Side-chain swaps in a minibinder against a DUF1801 domain-containing protein

The target was a DUF1801 domain-containing protein from Piscirickettsiaceae.

Target sequence: MKTTFVTDLLQNWQTTKPNLYSIADRLYQCIKQQAPELIEKVKYGGILFYRTEAESSVICGVFVYQQHVSLEFSQGAQFEDVYQQLEGSGRFRRHLKFRNRNELDTKNLNYYLALAIHS

Starting binder sequence: QRFSISREEAEFLLDLAADELKDVKSEEGRRALGEELVAIMRQSGSISEEDAERLIEAALARR

Here is the predicted structure of the unmutated complex.
């Protein structure tokens, strides 16, 4: 059974926040390309990606806020943050914030995404 | 009052909300952002408005 909630959420972002949508859609496509086996679910207004059906297996998520898009890493506190770009003060979680398309490159998306996928 | 979501999910959402609120210092600005965060959390129907509001109030208190 395929959930339509991801499609609905992407369409909503495209309509309501098109500039931020372009960032979120790129993040979504990058995750799908690098780890097509991940299970995706819509929760809490964002897209979460899981290794298995278990809730504890979440590895990252994409959220669109008022002025930025966040890529959340459930175990980001354990990453080797060589570029020192991770934000957040939680015990386990870290994130990257993107305000425009250029930041996908300058915030080293592929480096951090590879850490999340292969951790 | 307990949330209808798990403890782990509630902690996740509190961390998200607190981080979004951390740099907003005025009370009016924090409340306005809190209302938007409630709206965002409810978009997919995965949490009730009441639970989202309680989470946001908890995050606002963390200043």
């Amino acid at each position: 059974m395929k959930t339509t909630f991801v499609t609905d959420l992407l369409q909503n972002w495209q309509t309501t926040k098109p500039n931020l949508y372009s960032i979120a859609d790129r993040l979504y496509q990058c995750i799908k390309q690098q780890a097509p086996e991940l299970i995706e679910k819509v929760k809490y207004g964002g897209i979460l990606f899981y290794r298995t059906e278990a809730e504890s297996s979440v590895i990252c998520g994409v959220f669109v806020y008022q002025q930025h898009v966040s890529l959340e890493f459930s175990q980001g506190a354990q990453f080797e943050d060589v570029y020192q770009q991770l934000e957040g003060s939680g015990r386990f979680r870290r994130h990257l914030k993107f305000r425009n398309r250029n930041e996908l490159d300058t915030k080293n998306l592929n480096y951090y995404l590879a850490l999340a996928i292969h951790s | 009052q307990r949330f209808s979501i798990s403890r782990e999910e509630a902690e996740f959402l509190l961390d998200l909300a607190a981080d979004e609120l951390k740099d907003v210092k005025s009370e009016e600005g924090r409340r306005a952002l809190g209302e938007e965060l409630v709206a965002i959390m409810r978009q997919s129907g995965s949490i009730s408005e009441e639970d989202a509001e309680r989470l946001i109030e908890a995050a606002l208190a963390r200043r």

All structures and binding effects described here were predicted by computation, and none was measured.

The first mutant had serine in place of the binder's Glu20, isoleucine in place of Leu33 and glycine in place of Gln43. Glu20 had lain against target Tyr65, hydrogen-bonded to His68 and formed a salt bridge with Lys97, whereas the other two had little or no target contact. The modelled interaction got weaker. No reliable binding arrangement emerged, perhaps because serine was too short to replace the glutamate's contacts.

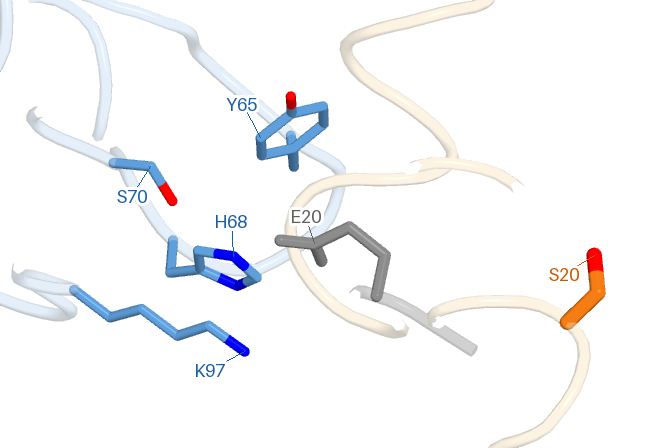
Serine (orange) in place of Glu20 (gray), overlaid on the earlier pose, with target Tyr65, His68, Ser70 and Lys97 in blue. In every panel, a dashed line is a polar contact in that particular model; the description keeps to bonds found in a majority of the models.

The next mutant put histidine in place of Leu37, a second-helix residue resting on target Tyr65. This weakened the modelled interaction. The binder's position became uncertain, so no contacts could explain the result.

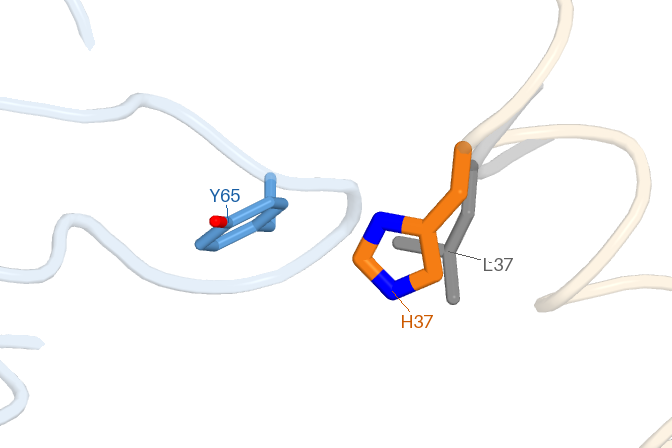
Histidine in place of Leu37, overlaid on the earlier pose beside target Tyr65.

Isoleucine was then tried in place of the binder's Ser44, a loop residue hydrogen-bonded to the backbone of target Tyr44 and Gly45. The modelled interaction was weaker than that of the starting design. No dependable pose was found; isoleucine may have given up the hydroxyl's bonds without fitting well enough to compensate.

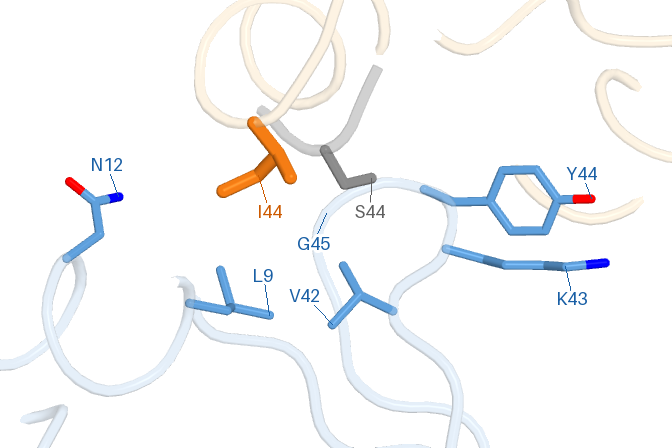
Isoleucine in place of Ser44, near target Leu9, Val42, Tyr44 and Gly45.

Another mutant had phenylalanine in place of the same backbone-bonding Ser44. The modelled interaction grew stronger, and this became the best design so far. The ring settled against target Phe5, Asp8, Leu9 and Val42, and covering this largely nonpolar patch probably outweighed the lost hydrogen bonds.

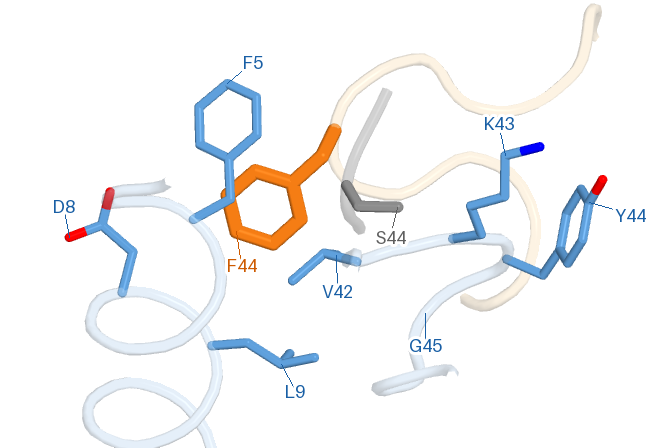
Phenylalanine in place of Ser44, with target Phe5, Asp8, Leu9 and Val42.

On that background, tyrosine went in place of Glu11, a first-helix residue that only grazed target Arg93. A weaker modelled interaction followed. The pose was unresolved and the cause unclear, although removing a negative charge near the arginine may have mattered.

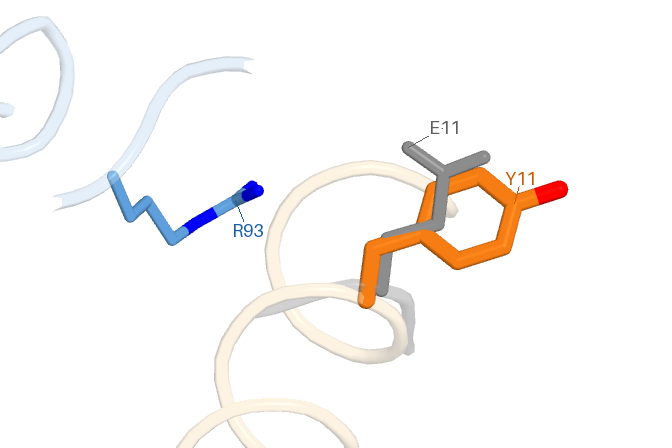
Tyrosine in place of Glu11, overlaid on the earlier pose near target Arg93.

The following mutant combined glutamate in place of Arg2, methionine in place of Leu16 and phenylalanine in place of Met41. Arg2 had no stable contact, Leu16 lay against target Phe63 and Tyr65, and Met41 brushed target Tyr44 and Gly45. The modelled interaction became much stronger, and all three swaps were carried forward. Met16 reached target Phe63, Glu72 and Arg93, Phe41 leaned on target Tyr44, and Glu2 stayed clear. The binder's Asp19 also traded a hydrogen bond to His95 for a salt bridge with Arg93. Fuller packing by the flexible methionine and the new ring plausibly helped, but no swap could be credited alone.

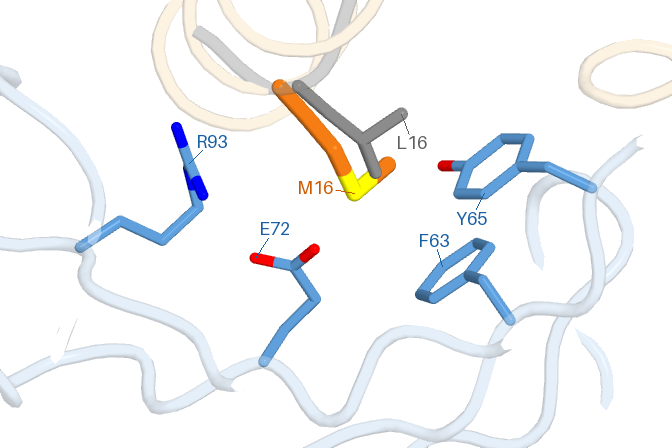
Methionine in place of Leu16, with target Phe63, Tyr65, Glu72 and Arg93.

Next came phenylalanine in place of Ile40, which touched target Tyr65 and made a main-chain hydrogen bond with Gly45. The modelled interaction was essentially unchanged, and the swap was not kept. The ring spread over target Gly45, Phe63, Val64 and Tyr65, but the binder's Asp15 and Asp19 lost their salt bridges to Arg93, possibly cancelling the gain.

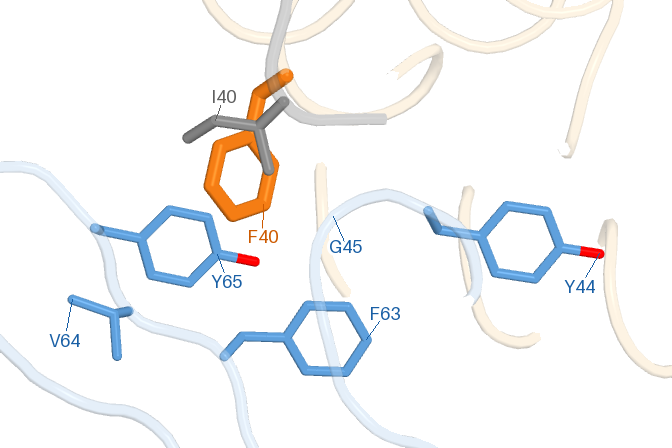
Phenylalanine in place of Ile40, with target Gly45, Phe63, Val64 and Tyr65.

One mutant carried glutamine in place of Leu13, valine in place of Glu20, isoleucine in place of Glu36 and tryptophan in place of Gln43. On the target, Leu13 had touched Tyr44, Glu20 had engaged Tyr65, His68 and Lys97, Glu36 had met Gln66, and Gln43 had skimmed Leu9, Asn12 and Gly45. The modelled interaction weakened sharply. No trustworthy pose remained. Losing both a nonpolar contact at position 13 and polar bonds at position 20 was a plausible cause.

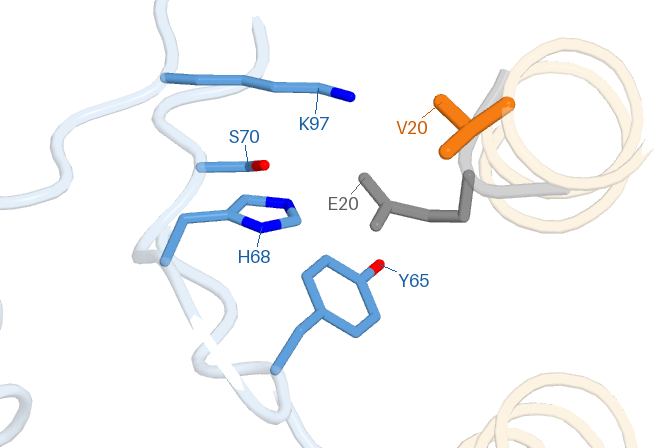
Valine in place of Glu20, overlaid on the earlier pose with target Tyr65, His68, Ser70 and Lys97.

Phenylalanine in place of Ile40, the neighbour of target Gly45 and Tyr65, was then paired with proline in place of Ser6, which had no lasting contact. Together they strengthened the modelled interaction, giving a new best design so far. Phe40 sat as it had when tried alone, while Pro6 met target Glu55 and the binder's Asp19 kept its salt bridge. Since Phe40 alone had been neutral, proline appeared to make the difference, perhaps by stiffening the approach to the first helix.

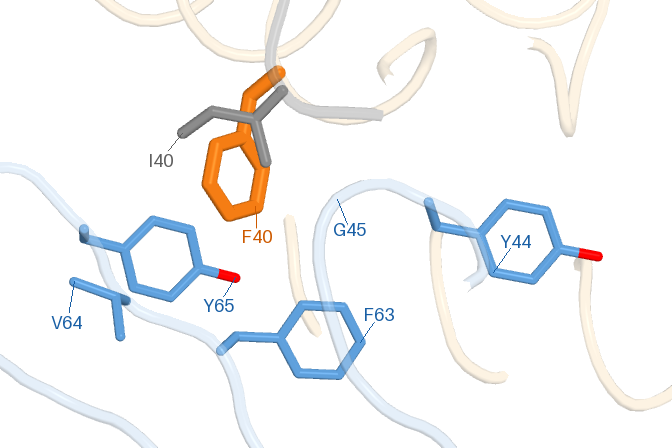
Phenylalanine in place of Ile40, beside target Gly45, Phe63, Val64 and Tyr65.

The next mutant had histidine in place of both Glu20 and Leu37, lysine in place of Phe40 and leucine in place of Ile47. Glu20 had contacted target Tyr65, His68 and Lys97, Leu37 by now only grazed Tyr65, Phe40 covered Gly45 and Phe63 through Tyr65, and Ile47 touched Tyr44. The modelled interaction got stronger, and all four swaps entered the best design so far.

His20 nestled against target Tyr65, His68 and His95 and hydrogen-bonded to Ser70 and Glu72, while His37 hydrogen-bonded to Tyr65. Lys40 bonded to the backbone of target Gly45 and Val64, and Leu47 stayed on Tyr44. Side chains able both to pack and to hydrogen-bond seemed to suit this partly polar surface. His37 had been unfavourable alone, so either its effect depended on its surroundings or the other swaps outweighed it.

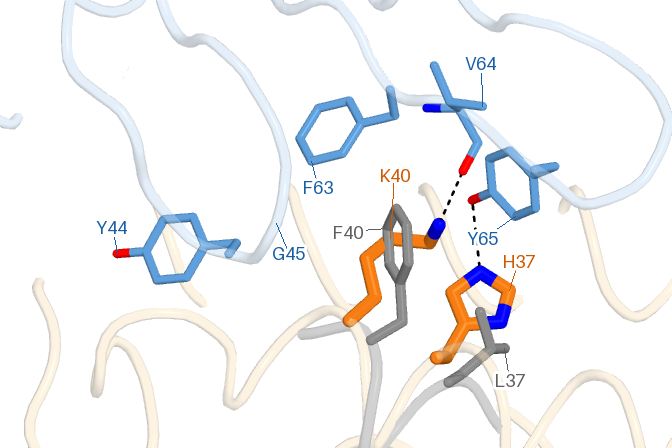
Lysine in place of Phe40 and histidine in place of Leu37, with target Gly45, Val64 and Tyr65.

Tyrosine in place of Met16 was tested with phenylalanine in place of Glu36. Met16 had fitted among target Phe63, Glu72 and Arg93, and Glu36 had touched Tyr65 and bonded to the backbone of Gln66. The result was a much weaker modelled interaction. The binder could not be placed reliably; a rigid ring may have crowded the methionine's site, and phenylalanine could not supply the glutamate's hydrogen bond.

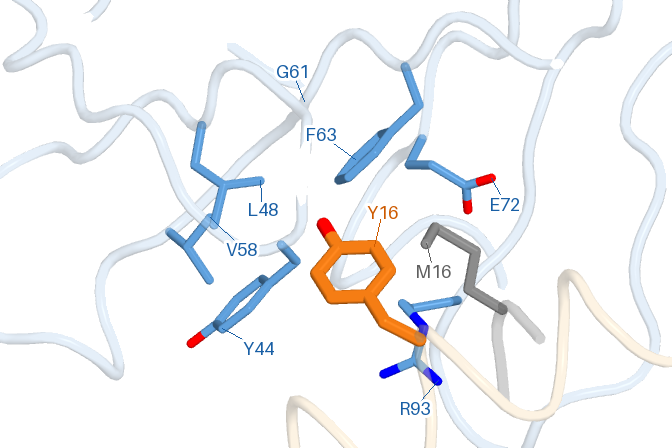
Tyrosine in place of Met16, with target Tyr44, Phe63, Glu72 and Arg93.

A single swap put leucine in place of Phe41, which rested on target Tyr44. The modelled interaction came out weaker. Leucine still touched that tyrosine, but the binder's His20 lost its hydrogen bond to Ser70, suggesting that the larger ring had helped seat the binder as a whole.

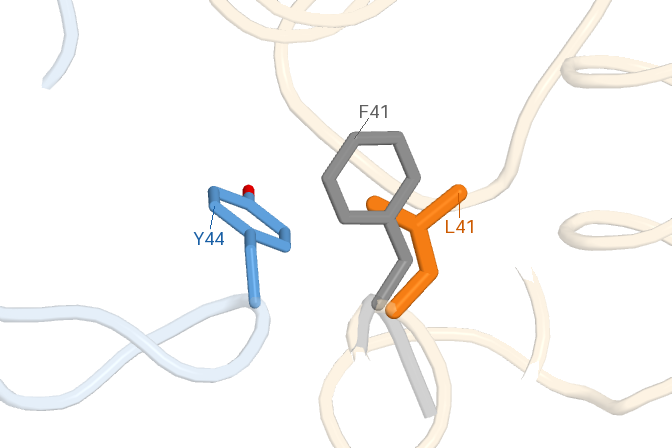
Leucine in place of Phe41, beside target Tyr44.

Glycine in place of His20 was combined with leucine in place of Phe44. His20 had engaged target Tyr65, His68, Ser70, Glu72 and His95, and Phe44 had covered target Phe5, Leu9 and Val42. The modelled interaction fell off steeply. Gly20 made no steady contact and Leu44 only brushed Phe5 and Val42, so both sites were probably underfilled. Glycine may also have loosened the helix.

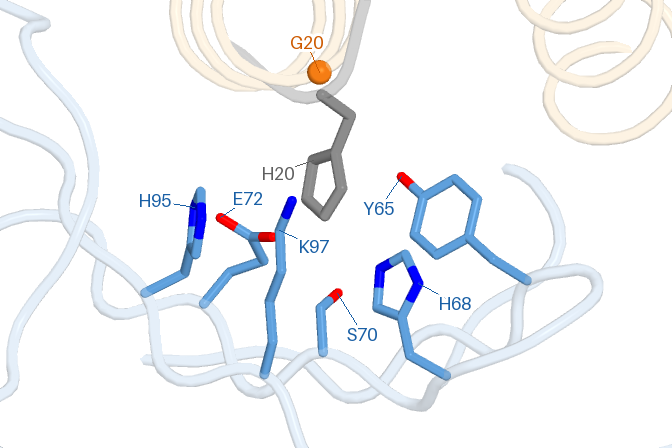
Glycine in place of His20, with target Tyr65, His68, Ser70, Glu72 and His95.

Another mutant had serine in place of Asp19 and phenylalanine in place of both Leu33 and His37. Asp19 had formed a salt bridge with target Arg93 and hydrogen bonds with Ser89; the other two lay against Tyr65, with His37 also bonding to it. These swaps left the modelled interaction far weaker. No clear pose emerged, possibly because polar links were lost on both helices while two bulky rings competed for room near Tyr65.

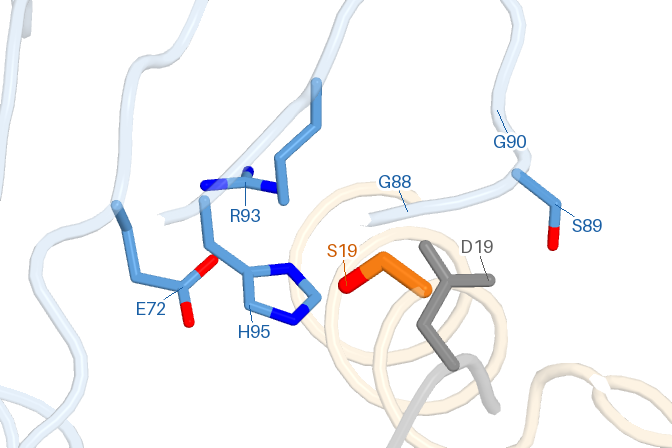
Serine in place of Asp19, with target Gly88, Ser89 and Arg93.

Threonine was then put in place of the binder's Glu9, and histidine in place of Phe44. Glu9 had formed a salt bridge with target Lys43 and hydrogen bonds with Tyr44 and Tyr50, while Phe44 occupied the nonpolar patch around Val42. The modelled interaction held about level, and neither swap was retained. Thr9 touched target Tyr44 and bonded to Glu55, His44 kept only Val42, and the binder's Glu11 gained a salt bridge with Arg91. The new polar contacts may have offset the losses.

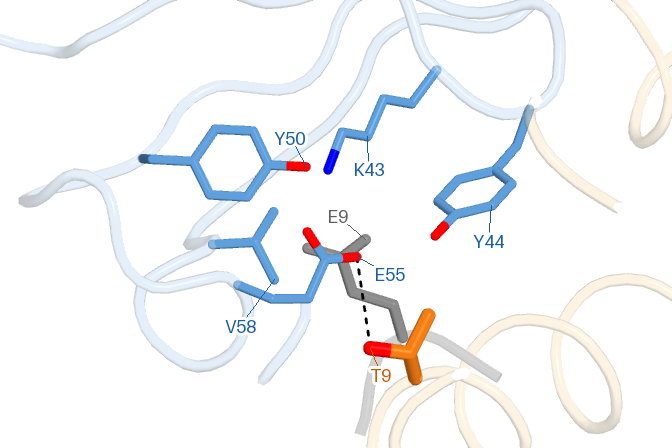
Threonine in place of Glu9, with target Lys43, Tyr44, Tyr50 and Glu55.

A further mutant carried methionine in place of both Leu13 and Glu36, glycine in place of Lys40 and phenylalanine in place of Leu47. Both leucines had touched target Tyr44, while Glu36 and Lys40 had flanked Tyr65 and bonded to the target backbone. The modelled interaction became much weaker. Met13 and Phe47 still reached target Tyr44, but Met36 merely touched Gln66, and Gly40 kept only the main-chain bond to Gly45. The second helix had probably lost much of its hold.

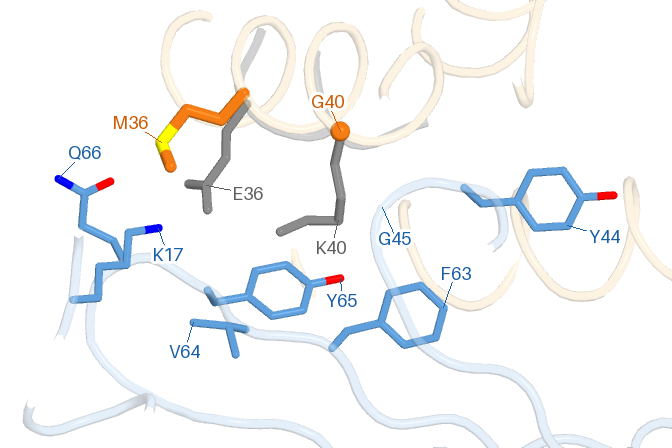
Glycine in place of Lys40 and methionine in place of Glu36, with target Gly45, Val64, Tyr65 and Gln66.

The best design overall was the mutant that introduced His20, His37, Lys40 and Leu47 while inheriting Glu2, Pro6, Met16, Phe41 and Phe44. Its modelled interaction was much stronger than that of the starting design, and its interface was predicted with confidence.

Final binder sequence: QEFSIPREEAEFLLDMAADHLKDVKSEEGRRALGEEHVAKFRQFGSLSEEDAERLIEAALARR

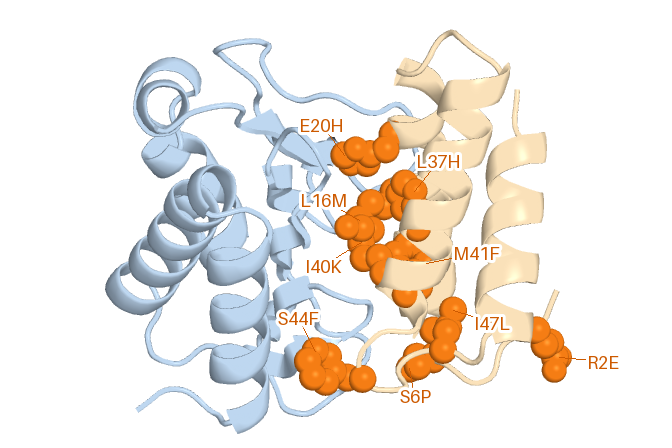
The final complex, with the target pale blue, the binder pale orange and side chains that differ from the start as orange spheres.

The predictions favoured phenylalanine at binder position 44, over target Phe5, Leu9 and Val42, and at position 41, against target Tyr44; both preferences rested on single swaps. Leucines at 13 and 47 completed the nonpolar cover of that tyrosine, and proline was favoured at 6. Evidence from combined swaps supported a flexible methionine at 16 near target Phe63, an aspartate at 19 facing Arg93 and Ser89, and a histidine at 20 reaching Ser70 and Glu72. Around target Tyr65, the favoured side chains both packed and hydrogen-bonded, as Glu36, His37 and Lys40 did.

The predictions disfavoured isoleucine at 44, leucine at 41 and tyrosine at 11. Less certainly, they argued against small residues at 19, 20 or 40, a bulky ring at 16, and nonpolar replacements for the hydrogen-bonding side chains at 36 and 37.